The starting design is a 77-residue minibinder with two helices, and the modelling cannot place it reliably on its target, a bacterial IraD/Gp25-like domain-containing protein.

Starting design: MDTLEDLKNILKQYKKLLVRWKKEARRLKREIKEGSGEKREKLKKAYEEQKEIIKETKEMIKNAIKEIKEKKKELRQ

Target: MIAPAAASIPRRAHWQLALGGDGYAQALDDLRQAIAIILTTRRGSDPLRPEFGSDLWRYLDHPIDRARPHLVREVYAAIRRWEPRVKIERVSVDLDEAHHLSIGVHFAAADGLSGLAEVRP

Predicted starting complex, target first:
């Protein structure tokens, strides 16, 4: 018996039939939220978890092109420490339409799950 | 602590940024040559800033290469 579609077998469960939703979409949203929380929480600001978060704040008042390499390095460090299920493929740092800093985390996770988390620190 | 894989990806990103920054410096240099007055002076300041960004990025690349070498030594122990 062939199972050439094993990689294409739906990962959804019975709730998909009732709601038409997708567990894949929920898993992506959960990972995006975790990434956003890690990057927007200033390390030291949570007294219950003083090491949790990131040091992105150190670079936010520098010109973006000067800050960009440091922001890339800090994103890798913070996510590796606090969300190890995610492998970062690329980090983008840009200004949005309102000239606010926007960090894009292009990530992969288990079972072919991949996505983009956009974060405004 | 960064993994070897993370350090290699960071280095790859730094090298791409350096290529972008060098292109931007060339663009600014051309615009300075074509501009005049106060616009030219603003462009000269931007060009000097771009050169400093290039210098800093080169140093970060150099340091990332060192870190990769040290991590490889550590993994052989």
């Amino acid at each position: 018996m062939i199972a050439p579609a094993a990689a294409s077998i739906p990962r959804r469960a019975h709730w998909q039939l009732a709601l038409g939703g997708d567990g894949y979409a929920q898993a992506l949203d959960d990972l995006r939220q975790a990434i956003a929380i890690i990057l927007t929480t200033r390390r030291g600001s949570d007294p219950l978890r003083p090491e949790f978060g990131s040091d992105l704040w150190r670079y936010l008042d520098h010109p973006i092109d000067r800050a960009r390499p440091h922001l890339v390095r800090e994103v890798y460090a913070a996510i590796r420490r606090w969300e190890p299920r995610v492998k970062i493929e690329r980090v983008s740092v840009d200004l949005d339409e309102a000239h606010h800093l926007s960090i894009g985390v292009h990530f992969a996770a288990a079972d072919g799950l991949s996505g983009l988390a956009e974060v405004r620190p | 602590m960064d993994t070897l894989e993370d350090l290699k990806n960071i280095l790859k990103q730094y090298k791409k940024l350096l290529v972008r920054w060098k292109k931007e410096a060339r663009r600014l240099k051309r615009e300075i040559k074509e501009g005049s007055g106060e616009k030219r002076e603003k462009l000269k300041k931007a060009y000097e800033e771009q050169k400093e960004i290039i210098k800093e990025t080169k140093e970060m690349i150099k340091n990332a290469i060192k870190e990769i070498k040290e991590k490889k030594k550590e993994l052989r122990q």

All structures and binding outcomes here come from computation, not from measurement. Each step swaps one binder residue and compares the variant with the working design, the best one so far.

## Step 1

Problem: Ile53, in helix 2, has no reliable contacts. Is Ile53 to Phe tolerated without loss of predicted affinity?

Solution: No, predicted affinity drops. Neither version docks convincingly, so contacts cannot explain why.

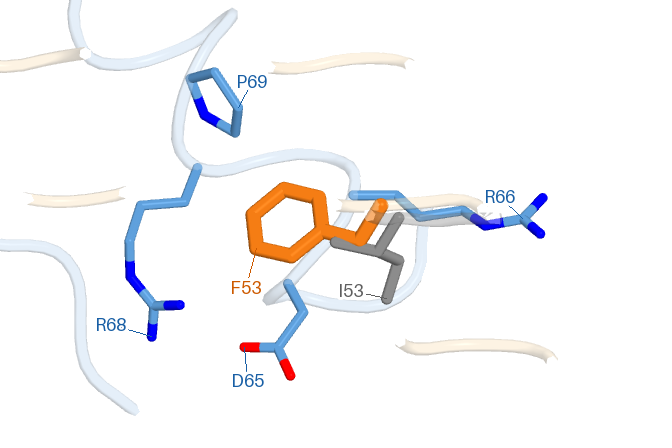
Ile53 to Phe, with the old side chain gray, the new one orange, and target Asp65, Arg66, Arg68 and Pro69 blue. Here and below, any dashes link polar atoms that lie close in one sampled model; the description keeps to bonds found in a majority of the models.

## Step 2

Problem: Asp6, in helix 1, has no assignable partner. Should Asp6 to Lys be prioritized?

Solution: No, predicted binding falls. The charge is reversed, but the binder's placement remains too uncertain to interpret.

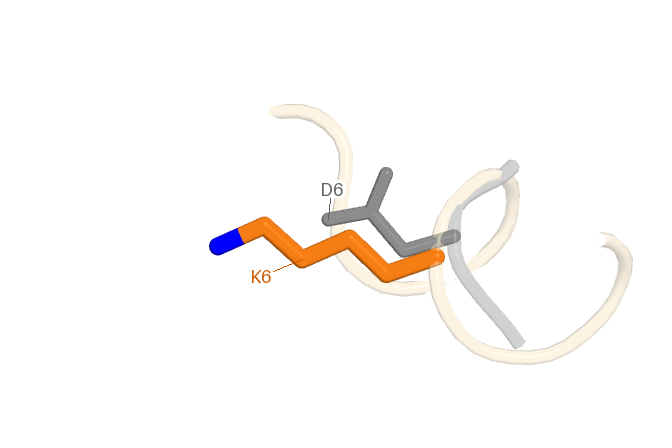
Asp6 to Lys, with no target residue near enough to draw.

## Step 3

Problem: The contacts of Tyr14, in helix 1, are unknown. Does Tyr14 to His help or hurt?

Solution: It hurts predicted binding, and no dependable interface emerges to suggest a cause.

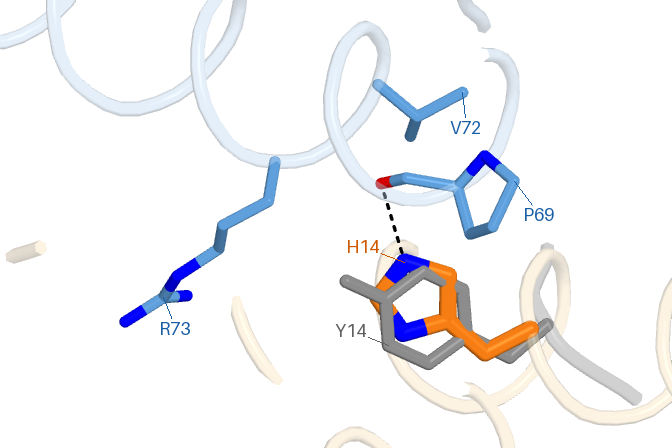
Tyr14 to His, with target Pro69, Val72 and Arg73.

## Step 4

Problem: Gln13, in helix 1, also lacks defined contacts. Is Gln13 to Trp likely to gain or lose affinity?

Solution: It is expected to lose affinity. The docking stays unresolved, as does the reason.

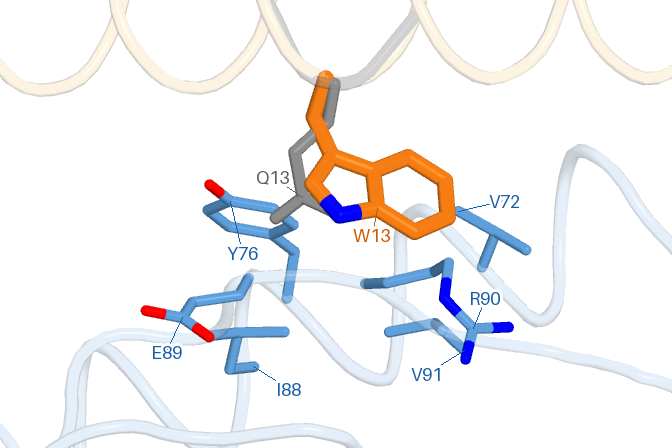
Gln13 to Trp, with target Val72, Tyr76 and Ile88 through Val91.

## Step 5

Problem: Asp2, in the loop before helix 1, has no established partner. Is Asp2 to Leu tolerated?

Solution: Yes, and predicted affinity even improves greatly. The binder now docks in a defined way, with Leu2 against target Tyr76 and Ala77. This nonpolar patch probably suits leucine better than a carboxylate, which is costly to remove from water. The swap joins the working design.

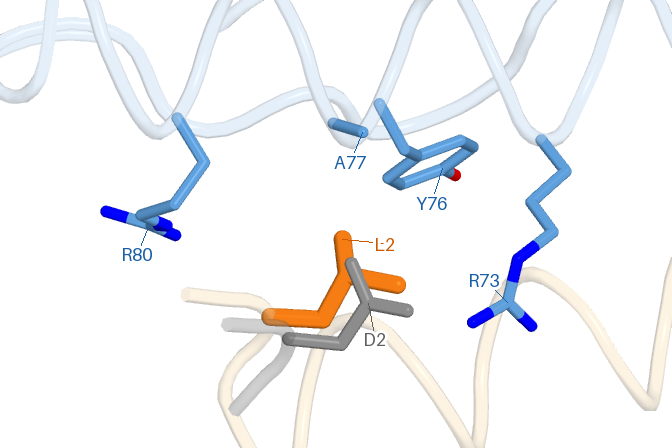
Asp2 to Leu, with target Arg73, Tyr76, Ala77 and Arg80.

## Step 6

Problem: Glu5, in helix 1, forms a salt bridge with target Lys87. Does Glu5 to Pro deserve priority?

Solution: Not particularly; predicted binding is about unchanged. Proline finds no lasting partner, so the bridge seems dispensable, and helices often accept proline in their first turn. Glu5 stays.

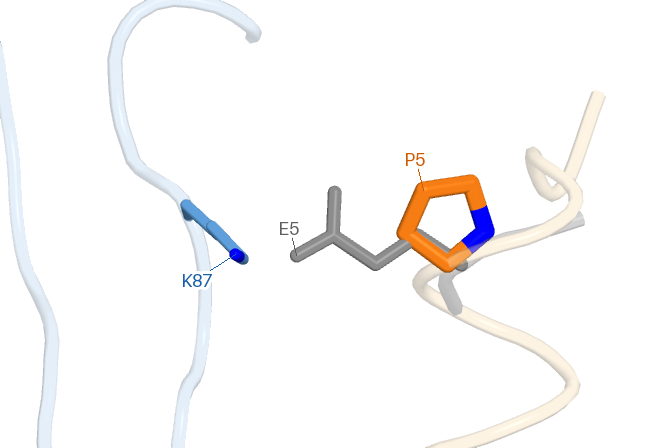
Glu5 to Pro, with target Lys87.

## Step 7

Problem: Trp21, in helix 1, rests against target Asp65 and Arg68. Does Trp21 to Lys help or hurt?

Solution: Neither, in the prediction. Lysine forms a salt bridge with Asp65 but sits near the positive Arg68. Binder Tyr14 gains a hydrogen bond to target Pro69's backbone, while binder Gln13 and Leu17 lose their packing with target Val72 and Arg68, respectively. Gains and losses may cancel, and the swap is not kept.

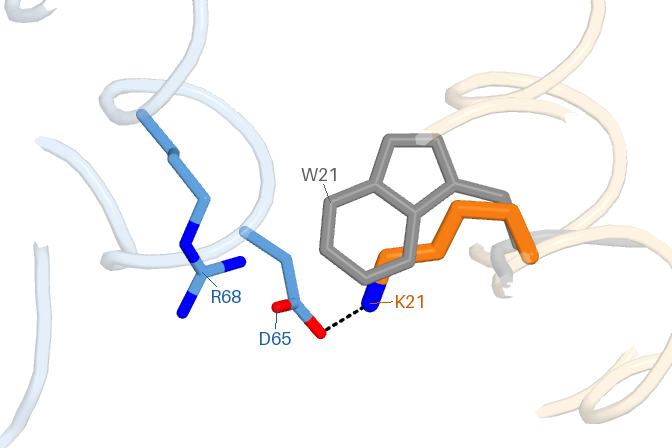
Trp21 to Lys, with target Asp65 and Arg68.

## Step 8

Problem: Leu17, in helix 1, lies against target Arg68 and Pro69. Is Leu17 to Asp likely to gain or lose affinity?

Solution: A loss is predicted. Aspartate only grazes Arg68, although binder Tyr14 gains its hydrogen bond to Pro69. Nonpolar bulk apparently serves better here than a charge opposite to arginine's.

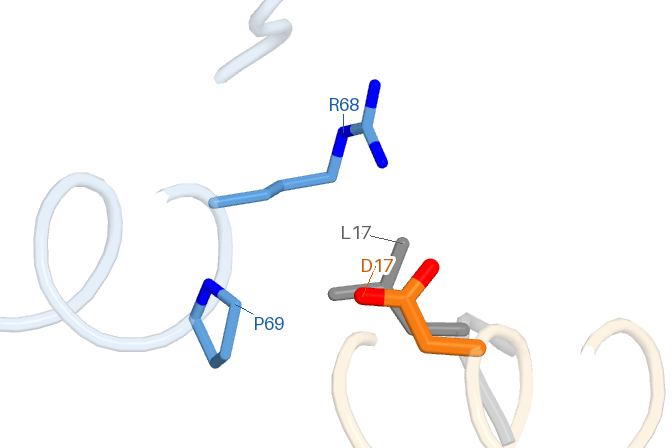
Leu17 to Asp, with target Arg68 and Pro69.

## Step 9

Problem: Asp6 now sits against target Tyr76 and forms a salt bridge with target Arg80. Is Asp6 to Trp tolerated?

Solution: No, predicted affinity falls sharply, and the docking becomes uncertain. Given the earlier lysine result, this position probably needs a small, acidic side chain.

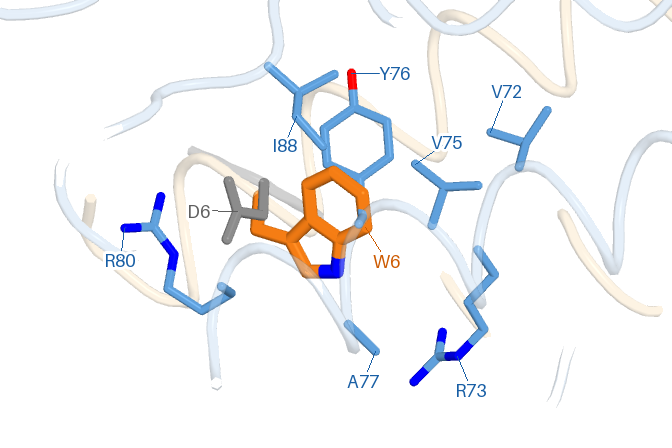
Asp6 to Trp, with target residues including Arg73, Tyr76 and Arg80.

## Step 10

Problem: Ile10, in helix 1, nestles against target Arg73 and Tyr76. Should Ile10 to Asp be prioritized?

Solution: No, predicted binding is far weaker, and the binder has no clear placement. A charged group is probably a poor substitute for hydrocarbon against the tyrosine ring and arginine stem.

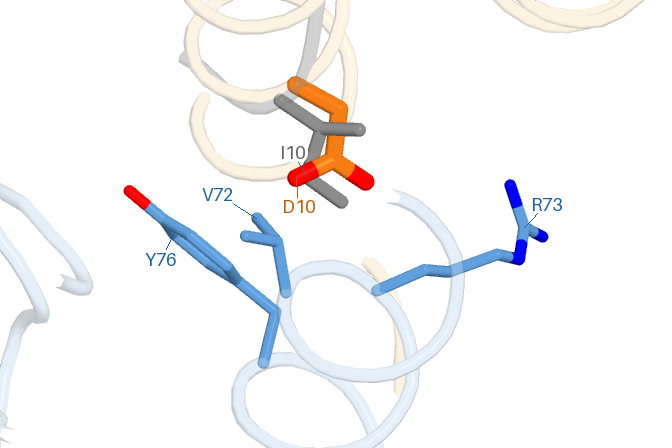
Ile10 to Asp, with target Val72, Arg73 and Tyr76.

## Step 11

Problem: Glu5 pairs with target Lys87. Does Glu5 to Gln help or hurt?

Solution: Neither; modelled binding holds. Glutamine makes no persistent contact, and binder Ile53 slips off target Asp65. The salt bridge again looks optional, and the working design stands.

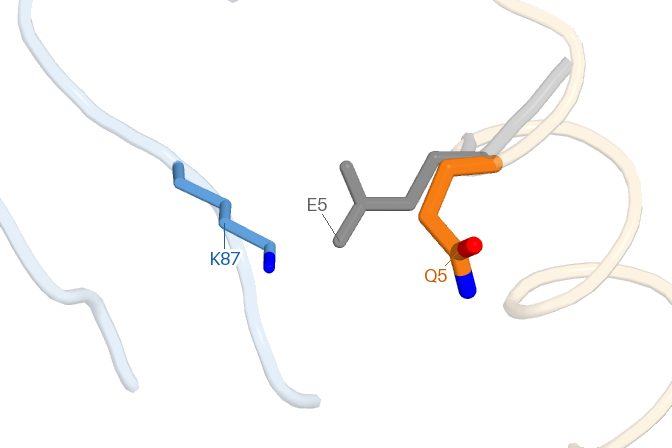
Glu5 to Gln, with target Lys87.

## Step 12

Problem: Glu67, in helix 2, forms a salt bridge with target Arg73. Is Glu67 to Ala likely to gain or lose affinity?

Solution: It is predicted to lose a great deal. Alanine holds no target contact, and binder Ile10, Gln13 and Trp21 lose packing with target Arg73, Val72 and Arg68, respectively, though binder Tyr14 bonds to target Pro69. This wider loosening may matter more than the missing bridge itself.

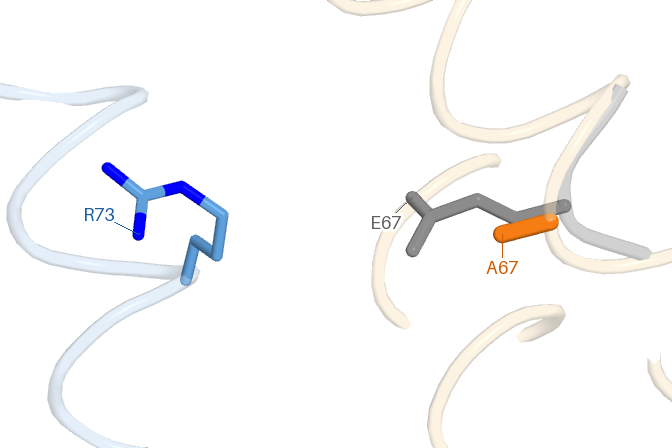
Glu67 to Ala, with target Arg73.

## Step 13

Problem: Arg20, in helix 1, lies near the like charge of target Arg68. Is Arg20 to Asp tolerated?

Solution: Yes, with predicted affinity essentially unchanged. Aspartate gains no stable partner, and binder Ile53 loses its packing with target Asp65. Any repulsion was probably mild, and Arg20 stays.

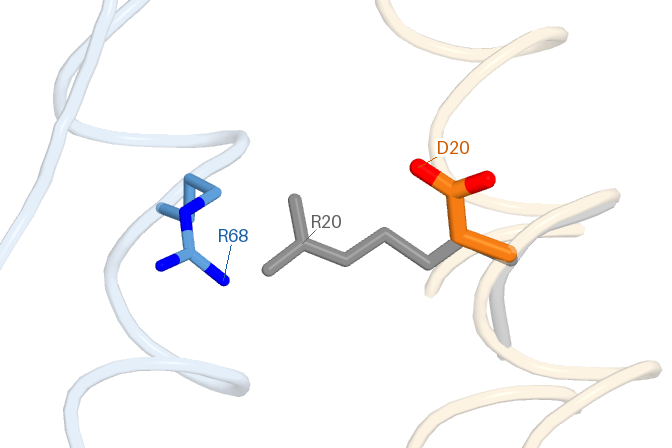
Arg20 to Asp, with target Arg68.

## Step 14

Problem: Ile10 contacts target Arg73 and Tyr76. Is Ile10 to Thr worth prioritizing?

Solution: No, computed binding falls steeply, and reliable docking disappears. Threonine is uncharged and branched like isoleucine, but smaller and polar, suggesting that both swaps here suffer from lost nonpolar bulk.

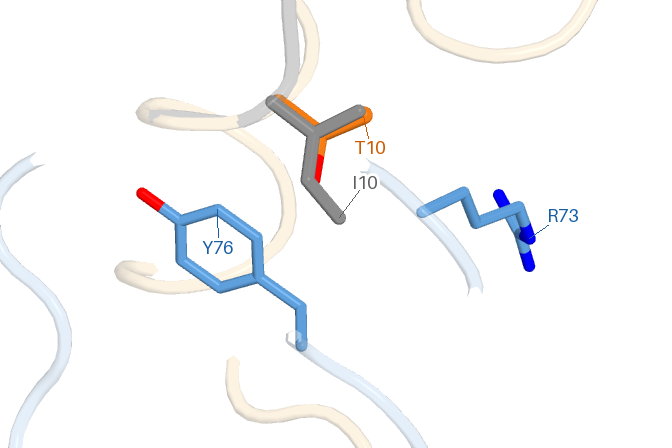
Ile10 to Thr, with target Arg73 and Tyr76.

## Step 15

Problem: Met1, in the opening loop, only brushes target Arg80. Does Met1 to Asp help or hurt?

Solution: Neither, as modelled. Aspartate makes the same glancing contact, perhaps because the chain end is too mobile to hold a salt bridge. Met1 stays.

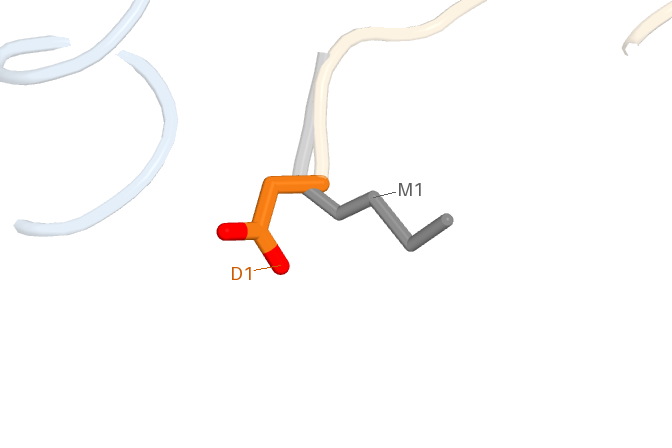
Met1 to Asp, with no target residue near enough to draw.

## Step 16

Problem: Trp21 leans on target Asp65 and Arg68. Is Trp21 to Tyr likely to gain or lose affinity?

Solution: A gain is predicted. Tyrosine keeps the packing against Asp65 and hydrogen bonds to both that residue's backbone and Arg68. Binder Gln50 also gains a hydrogen bond to Asp65. A ring tipped with a hydroxyl probably suits this charged patch by combining packing with polar bonding. The swap joins the working design.

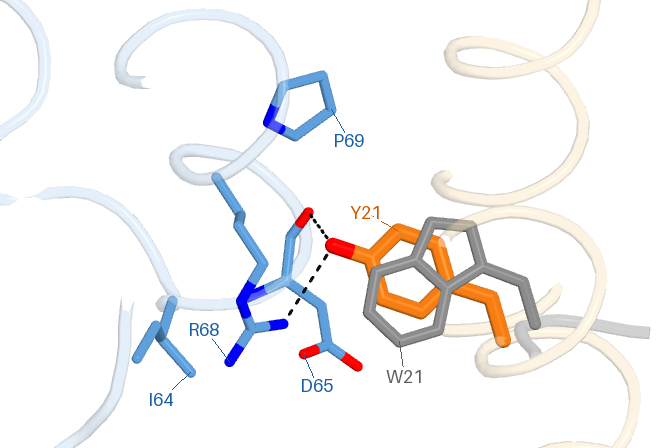
Trp21 to Tyr, with target Ile64, Asp65, Arg68 and Pro69.

## Step 17

Problem: Glu67 still pairs with target Arg73. Is Glu67 to Asn tolerated?

Solution: Yes, predicted affinity is about the same, and Glu67 stays. Asparagine has no lasting contact, binder Ile10 loses its packing with Arg73, and binder Tyr14 bonds to target Pro69. The bridge therefore seems inessential here. The contrast with alanine could reflect polarity or the presence of binder Tyr21; the contacts do not settle it.

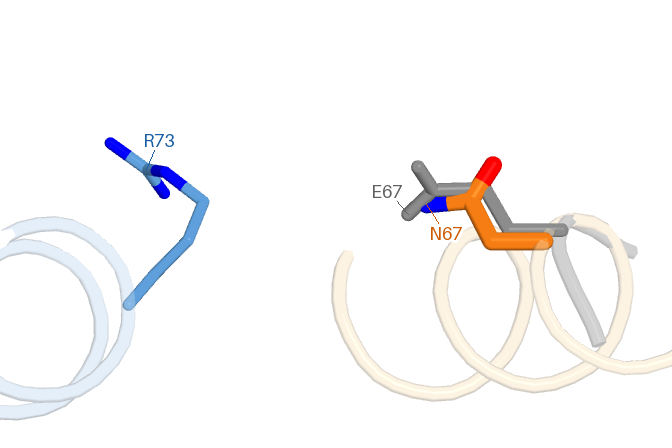
Glu67 to Asn, with target Arg73.

## Step 18

Problem: Met1 still skims target Arg80. With binder Tyr21 in place, should Met1 to Asp be prioritized?

Solution: There is no particular reason to, as predicted binding hardly moves. The contact remains marginal and probably contributes little, so the swap is left out.

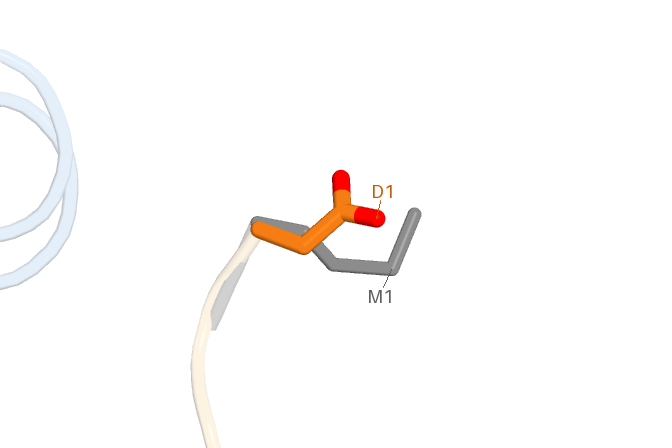
Met1 to Asp, with no target residue close enough to show.

## Step 19

Problem: Leu2 now lies against target Arg73, Tyr76 and Ala77. Does Leu2 to Ile help or hurt?

Solution: Neither, by prediction. Isoleucine keeps Arg73 and Ala77 but loses Tyr76, while binder Tyr14 bonds to target Pro69's backbone. Either aliphatic side chain seems adequate, and Leu2 stays.

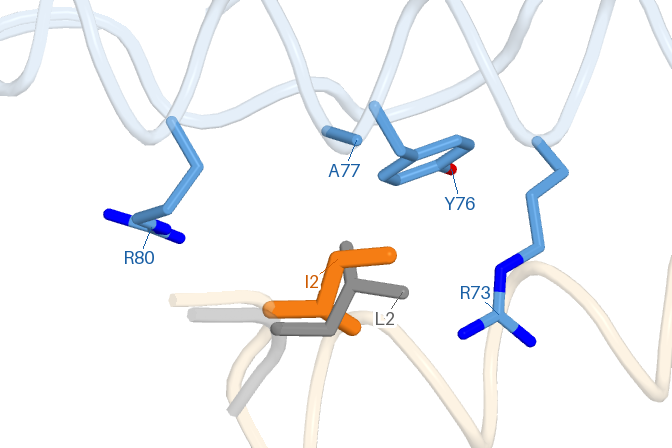
Leu2 to Ile, with target Arg73, Tyr76, Ala77 and Arg80.

## What the target wants

The best design of the series carries Asp2 to Leu and Trp21 to Tyr. It has a confidently modelled interface and is predicted to bind far better than the start.

Final design: MLTLEDLKNILKQYKKLLVRYKKEARRLKREIKEGSGEKREKLKKAYEEQKEIIKETKEMIKNAIKEIKEKKKELRQ

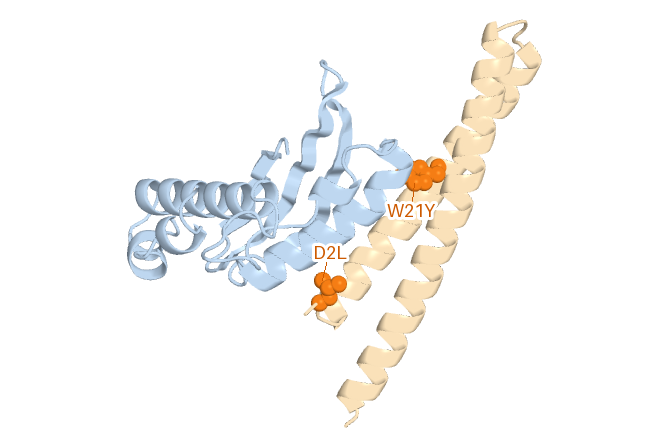
The whole final complex, with the target pale blue, the binder pale orange and the side chains that differ from the start as orange spheres.

The predictions favor a firm hold on the target's helical face from Arg73 to Arg80: leucine or isoleucine at binder position 2, a small acidic residue at 6 to meet target Tyr76 and Arg80, and nonpolar bulk at 10. Further along, they favor leucine at 17 against target Arg68 and Pro69, and tyrosine at 21 to hydrogen bond with target Asp65 and Arg68. At binder position 67, glutamate serves, as does asparagine in the Tyr21 design.

They disfavor aspartate at binder positions 2, 10 and 17, threonine at 10, lysine or tryptophan at 6, and alanine at 67. Binder Gln13, Tyr14 and Ile53 also line the interface and look worth keeping, though each was tested only once, before the binder docked reliably. Positions 1, 5 and 20 appear permissive, and changing their charge brings no predicted gain.